# Reading side-chain swaps in an antibody against ThiS

The binder covers a patch of strands and adjoining loops on ThiS, a sulfur carrier protein from Vampirovibrio. All structures and binding effects here are inferred by computation, not observed.

Target sequence: MMQLLVNGEPHQVPEATSVQDLLNQLGYEPKAIAVAVDGDFVPKHQYATLALRPAQSVEVLSPMQGG

Starting antibody Fv: VH: QVQLVQSGAEVKKPGSSVKVSCKASGGDIYLGIASWVRQAPGQGLEWMGWILSVIGMLNYAQKFQGRVIITADESSNTAYMELNSLKSEDTAVYYCAKGRILGVRPKSNLSTQVIDIWGQGTMVTVSS VL: DIVLTQTPLSLPVSLGDQASISCRSSQSHVDSNGKNSLHWYLQKPGQSPKLLIYKVSNRYSGVPDRFSGSGSGTDFTLKISRVEAEDLGVYFCSQFSDSQTPTFGAGTKLELK

This is the structural model for those sequences.
């Protein structure tokens, strides 16, 4: 298990958790969102393969319409 | 290395419009945050708005709402800012810029950011 | 809107001097992590602004360690321990919080005596 910051809050996830795995764990639908890792946006085609590292900051942006 | 190259200087008459382009290299403008900031001669910096095109998210400063249109084109890797109904007070250098996200406010389109990469600026002169 | 007031507006120095520039905000502007979203830029004549310090005290990549930022609440300071010729220009503070329209200070011109 490792700790990430997601929208400023600590979250515990398995090591080598991908961006897509994190979104699934948090219940986000992949459409209509953008994900930044340590301030840089990740292309959606990389969500399934980009492994997150301990203490990274993940920001999930969605339209106010409930994303 | 992200680089932002803007279109050349323009001279416009009051009441007309200007559209400034900002071509990115070394990064994807459509995926990232593109901001526009202007600086009137001898004055400070004024934020105009930003776009995150990949999810259609826009935020305009209230002062420019209704006059400014910020867009981006993925195929050309170019952002645009169009300012309509120009007045002499709109004479300024217009900068495109790349932002980084520092935090997101839950249930909001508002985010904490920092602008880290700036284009070279485009002088727009509005005179009769 | 949050007003950022910089003092002094002009700061004459000799090379090698310490320099201190103040930025005071009209209200608090903490981000979603409880930190202030205050940044510092340098604009040299004929150039676009360049980021120096973000989130109060973090030096941006490539910025020499003679630059330091500090502050909390509504009062913030940029310090230059030993001014070099390349440091001359106009310094702006900026806030880009998640609750307010982004704003900039009016600038402080660092210039030779």

Numbering runs sequentially along each chain. Binder residues carry the label VH or VL, and unlabelled residues belong to the target. Each candidate is compared with the parent sequence, the best design up to that point.

## VH I33L + L52M + I101T

Is this candidate predicted to hold the target as well as the starting design?

Result: No, it holds less well. In the parent, all three positions pack against F41, and VH I101 also meets E59. The candidate has no reliable pose, so its contacts are unknown. Reshaping the greasy cover over F41 and adding a polar threonine may be responsible.

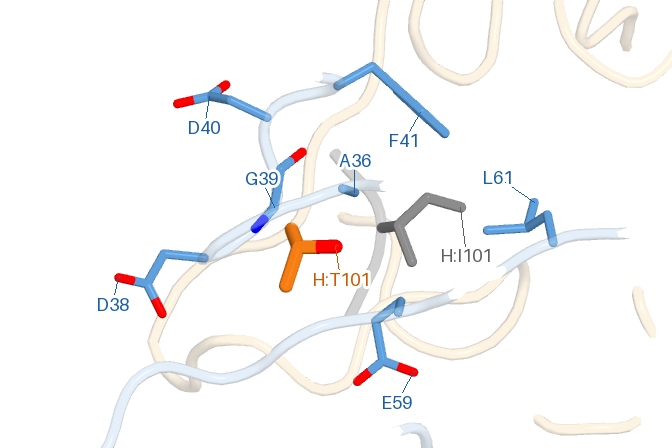
VH I101T overlaid on the parent's pose near target F41, E59 and L61, with the old side chain gray, the new one orange and target residues blue. The close-ups each come from a single predicted structure, whose polar contacts are dashed; only those that persist from model to model count as bonds in the text.

## VH V54L + I101V + S108Y

Would these swaps likely compromise the hold?

Result: Unlikely; the predicted hold stays about the same. In CDR-H2, VH L54 packs on A34 and F41, where valine only grazes A34. In CDR-H3, VH V101 keeps F41 and E59 and adds L61, while VH Y108 loses serine's faint touch on S62 and M64. The extra packing brings no clear gain.

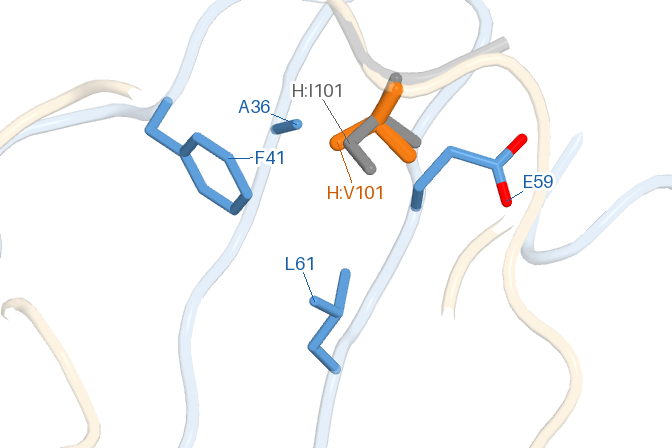
VH I101V beside target A36, F41, E59 and L61.

## VH R100L + L102Y + S108R

What is the predicted binding consequence?

Result: Decline. No trustworthy pose emerges. In the parent, VH R100 forms a salt bridge with D40 and a hydrogen bond to the D38 backbone, and leucine's side chain can make neither. That is a plausible cause, since the other two positions barely reach the target, but it is not isolated.

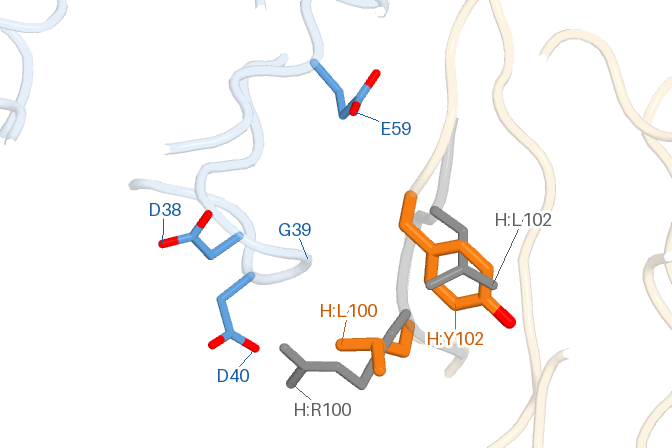
VH R100L + L102Y near target D38, G39, D40 and E59.

## VH I101V + P106F + S111L

What do these swaps do to predicted affinity?

Result: They raise it greatly, and this candidate becomes the parent sequence. VH V101 keeps F41 and E59, adds packing on A36 and G39, and bonds backbone to backbone with G39. Positions 106 and 111 start without steady contacts; now VH F106 brushes N7 and Y28, and VH L111 packs on hydrophobic L61.

Backbone hydrogen bonds also appear from VH V104 to N7 and VH S108 to S62, though VH R100 stops packing on G39. CDR-H3 seems to seat better as a whole, and no single swap can take the credit.

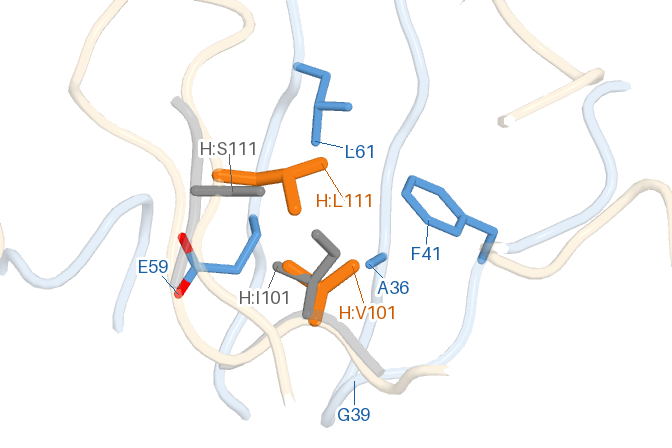
VH I101V + S111L with target A36, G39, F41, E59 and L61.

## VH G103L + K107R + S108T

Does the modelled candidate still grip as well as its parent?

Result: Yes, and even better, so all three swaps carry forward. VH L103 packs on N7, where glycine only skims E59. VH R107, like the lysine, makes light contacts around Y28 and S62. VH T108 keeps the S62 backbone pairing but loses packing on M64 in this model, and VH R100 regains G39. Filling space beside N7 may contribute.

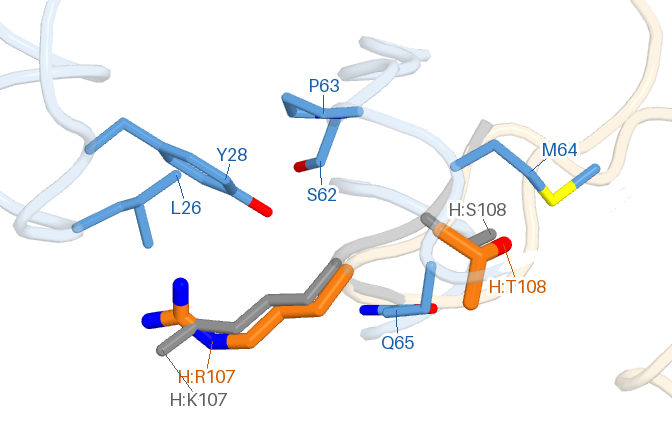
VH K107R + S108T near target L26, Y28, S62 and M64.

## VH G32A + I33R + L103Q

Are these swaps expected to weaken the hold?

Result: Yes, severely. In CDR-H1, neither new residue touches the target steadily, whereas VH G32 grazes F41 and VH I33 packs on it. VH Q103 gives up N7 and merely brushes G8 and E59. VH V104 and VH T108 lose backbone bonds to N7 and S62, despite new contacts from VH N109. Polar replacements for greasy packing residues probably suit these sites poorly.

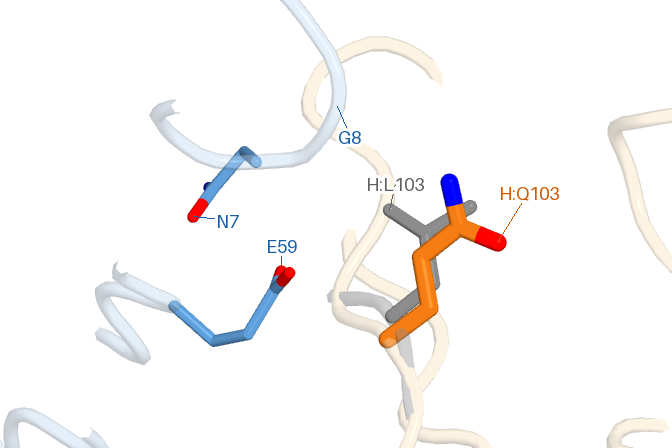
VH L103Q near target N7, G8 and E59.

## VH I33A + L52Y + VL N33G

Which word sums up the computed effect on binding?

Result: Decline, and a large one, with no dependable pose. The parent's VH I33 and VH L52 both rest on F41, while VL N33 barely reaches G8. Alanine could leave a gap beside F41 and tyrosine could crowd it, but this candidate cannot separate the causes.

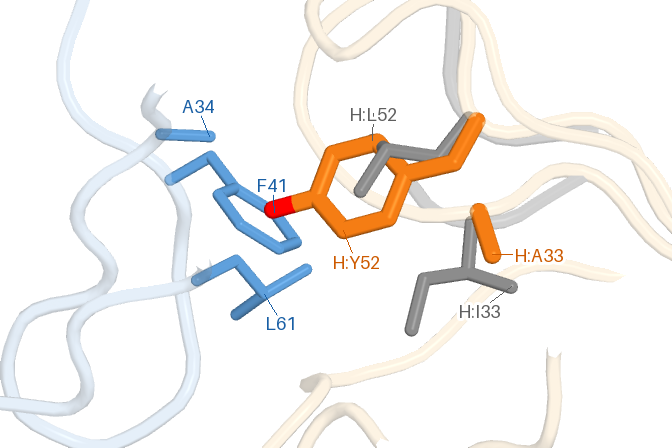
VH I33A + L52Y overlaid on the parent's pose near target A34, F41 and L61.

## VH V104K

How does predicted affinity respond to this swap?

Result: It falls sharply, and no convincing pose is found. VH V104 packs on E59 and L61 while its backbone bonds to N7 and E59. Lysine might seem a good partner for acidic E59, but the site apparently needs a compact, nonpolar side chain that lets the backbone lie close.

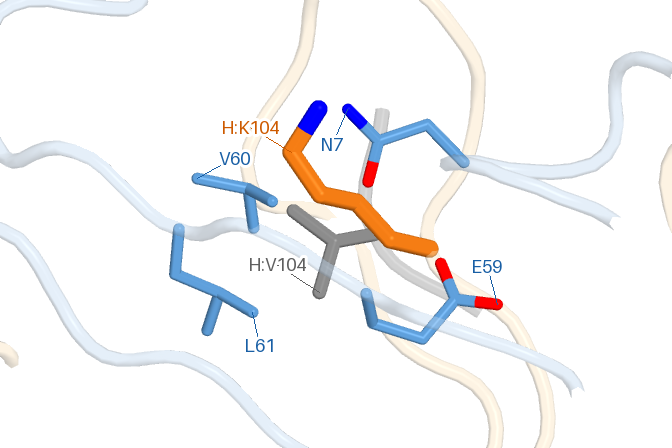
VH V104K beside target N7, E59, V60 and L61.

## VH L52Y

With this swap alone, is the binder predicted to hold on as well?

Result: No, far less well. Leucine packs on F41, and with tyrosine no reliable pose forms. The larger, rigid ring probably does not fit here. This swap alone could account for the earlier decline with VH I33A + L52Y + VL N33G.

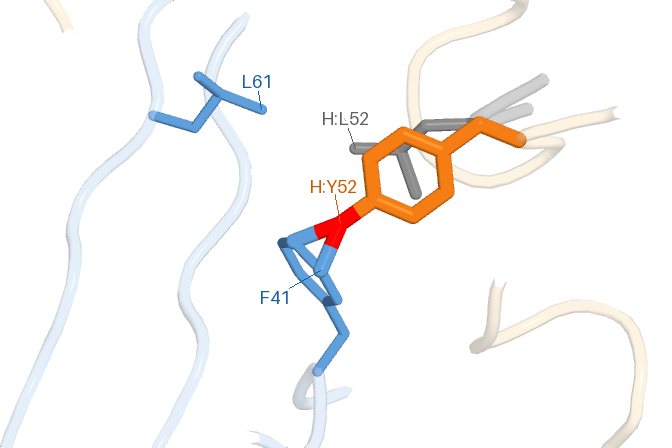
VH L52Y beside target F41 and L61.

## VL N33Q

Would this swap be likely to loosen the grip?

Result: Unlikely; the predicted grip is about the same, and the parent stays. In CDR-L1, asparagine only grazes G8, while the longer glutamine packs on it and hydrogen-bonds to its backbone. Such a peripheral bond may do little more than replace one to water.

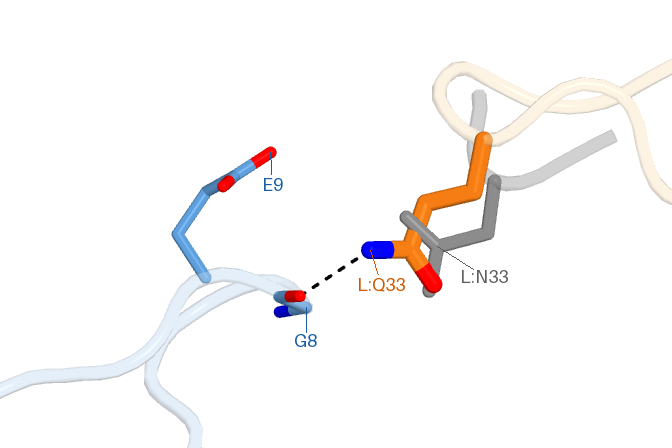
VL N33Q near target G8 and E9.

## VH L31F + F106Y + L110F

What is the modelled consequence for binding?

Result: Decline, by a wide margin. VH F31 keeps P43 and adds K44, but VH Y106 loses the parent's packing on N7, and VH F110 loses M64. Backbone bonds to N7 and S62 also go, and VH D116 sits near the like-charged D40. The bulkier residues may unseat CDR-H3.

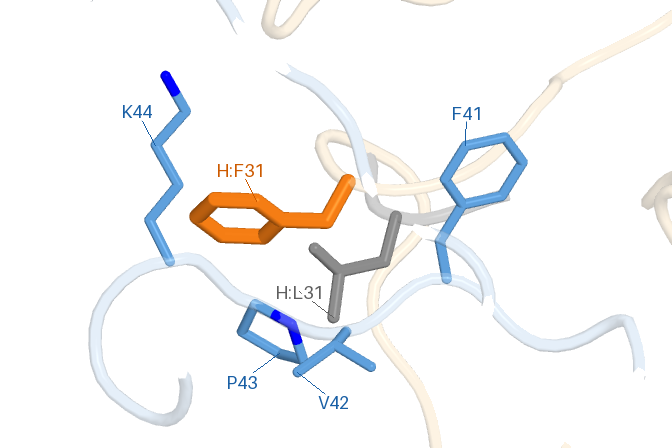
VH L31F beside target F41, V42, P43 and K44.

## VH L31V + R107N + N109D

What happens to computed affinity with these swaps?

Result: It drops. VH V31 keeps P43 and adds F41, and VH N107, like arginine, touches only lightly. VH D109 retains the S62 backbone bond but packs on L61 in place of M64. These contacts do not clearly explain the drop, though shifting charge toward negative could be unfavorable against an acidic patch.

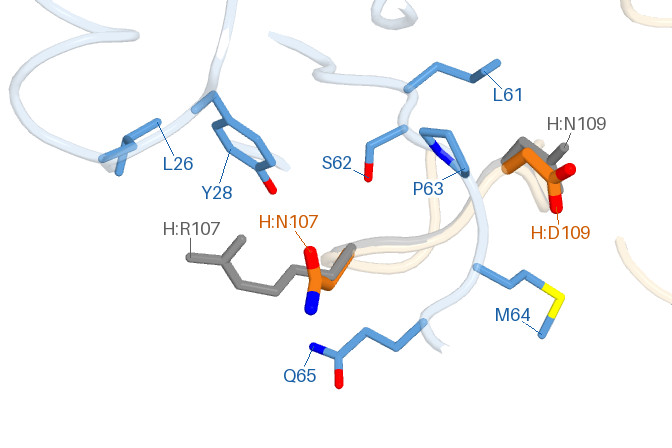
VH R107N + N109D near target Y28, L61, S62 and M64.

## VH R105Q + F106Q + L111W

Is this candidate expected to cling as well as its parent?

Result: No, less well. VH Q106 still packs on N7 and VH W111 on L61, while VH Q105 loses arginine's faint touch on N7. Elsewhere, VH V101 leaves A36, and backbone bonds to N7 and S62 disappear. The swaps seem to keep local packing while disturbing the loop's overall fit.

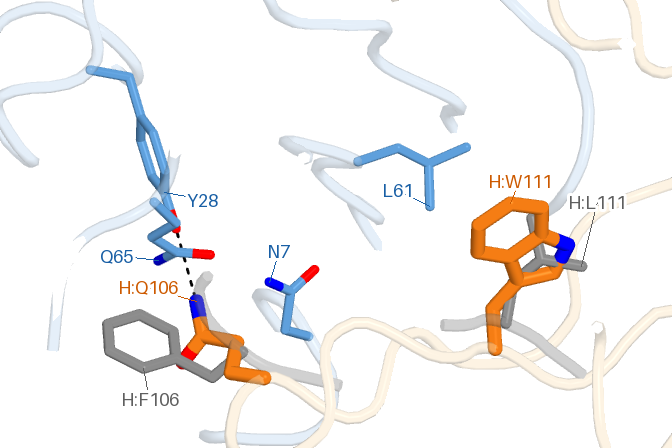
VH F106Q + L111W near target N7, Y28, L61 and Q65.

## VH I55F

Is this swap likely to undermine the hold?

Result: Unlikely; the hold is predicted to tighten, and this becomes the parent sequence. In CDR-H2, isoleucine packs on A32, I33 and L61. Phenylalanine keeps these and adds A34, S62 and P63, while VH V54 gains F41. This broad, mostly nonpolar surface appears to have room for a flat ring.

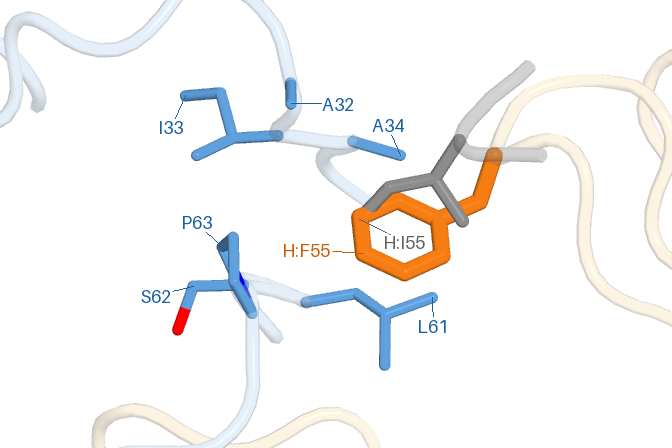
VH I55F against target A32, I33, A34, L61, S62 and P63.

## VH R100K

What verdict describes the predicted binding consequence?

Result: None. Lysine keeps the D40 salt bridge and G39 packing but loses the hydrogen bond to the D38 backbone. The positive charge therefore seems to matter more than that bond. With the two about level, the parent keeps arginine.

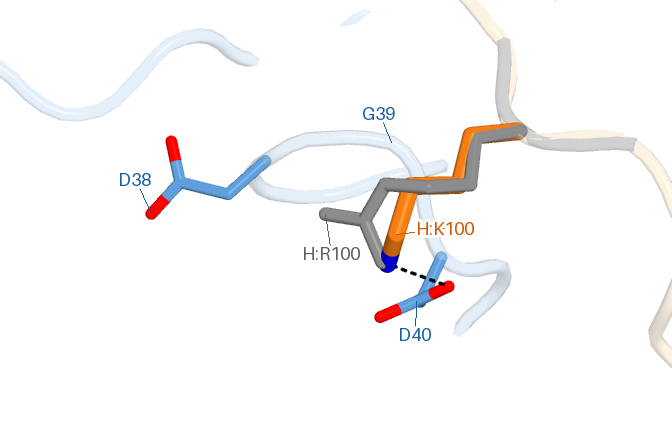
VH R100K beside target D38, G39 and D40.

## VH L58T + R100K + VL H29L

What do these swaps do to modelled affinity?

Result: They lower it. VH K100 again keeps D40 and G39, and neither other position has a steady contact before or after. VH T108 loses a bond to S62 and VH L110 leaves M64, although VH L31 and VH L52 gain contacts. Since VH R100K alone is neutral, an indirect effect involving the other swaps is plausible.

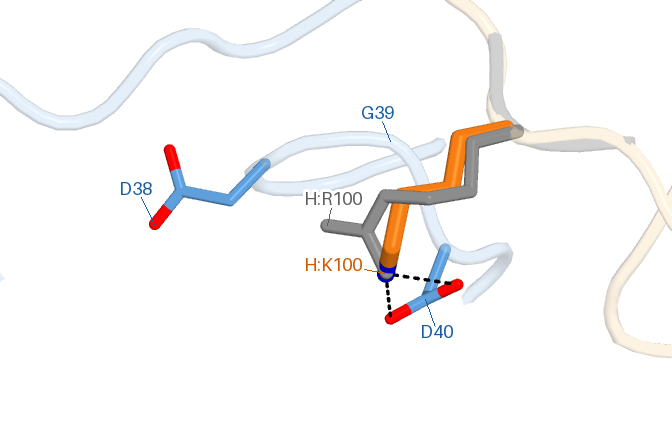
VH R100K with target D38, G39 and D40.

## What the target wants

The best design carries VH I55F + I101V + G103L + P106F + K107R + S108T + S111L. It is predicted to bind far better than the start, with moderate confidence in its interface.

Final sequence: VH: QVQLVQSGAEVKKPGSSVKVSCKASGGDIYLGIASWVRQAPGQGLEWMGWILSVFGMLNYAQKFQGRVIITADESSNTAYMELNSLKSEDTAVYYCAKGRVLLVRFRTNLLTQVIDIWGQGTMVTVSS VL: DIVLTQTPLSLPVSLGDQASISCRSSQSHVDSNGKNSLHWYLQKPGQSPKLLIYKVSNRYSGVPDRFSGSGSGTDFTLKISRVEAEDLGVYFCSQFSDSQTPTFGAGTKLELK

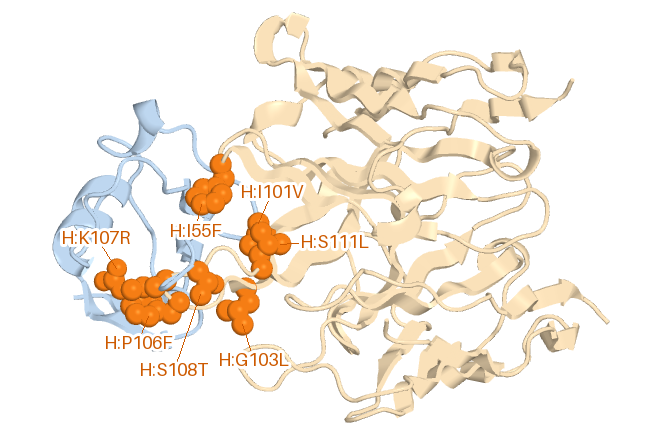
The final complex, with the target pale blue, the binder pale orange and side chains that differ from the start as orange spheres.

The predictions favor hydrophobic cover over F41 and L61, with each side chain sized to its site: leucine at VH 52, valine at VH 104 and an aromatic ring at VH 55, spanning A32 to A34 and L61 to P63. They also favor VH V101 on F41, VH L111 on L61, and VH L103 and VH F106 against N7, though these arrive in groups.

Acidic D40 pairs with VH K98 and a positive residue at VH 100, where arginine and lysine serve about equally. CDR-H3 fares best when its backbone bonds to G39, N7, E59 and S62.

The clearest things to avoid are tyrosine at VH 52 and lysine at VH 104. Less directly, the predictions argue against removing the charge at VH 100, putting polar residues at VH 33 or VH 103, and adding bulk that costs CDR-H3 its backbone bonds.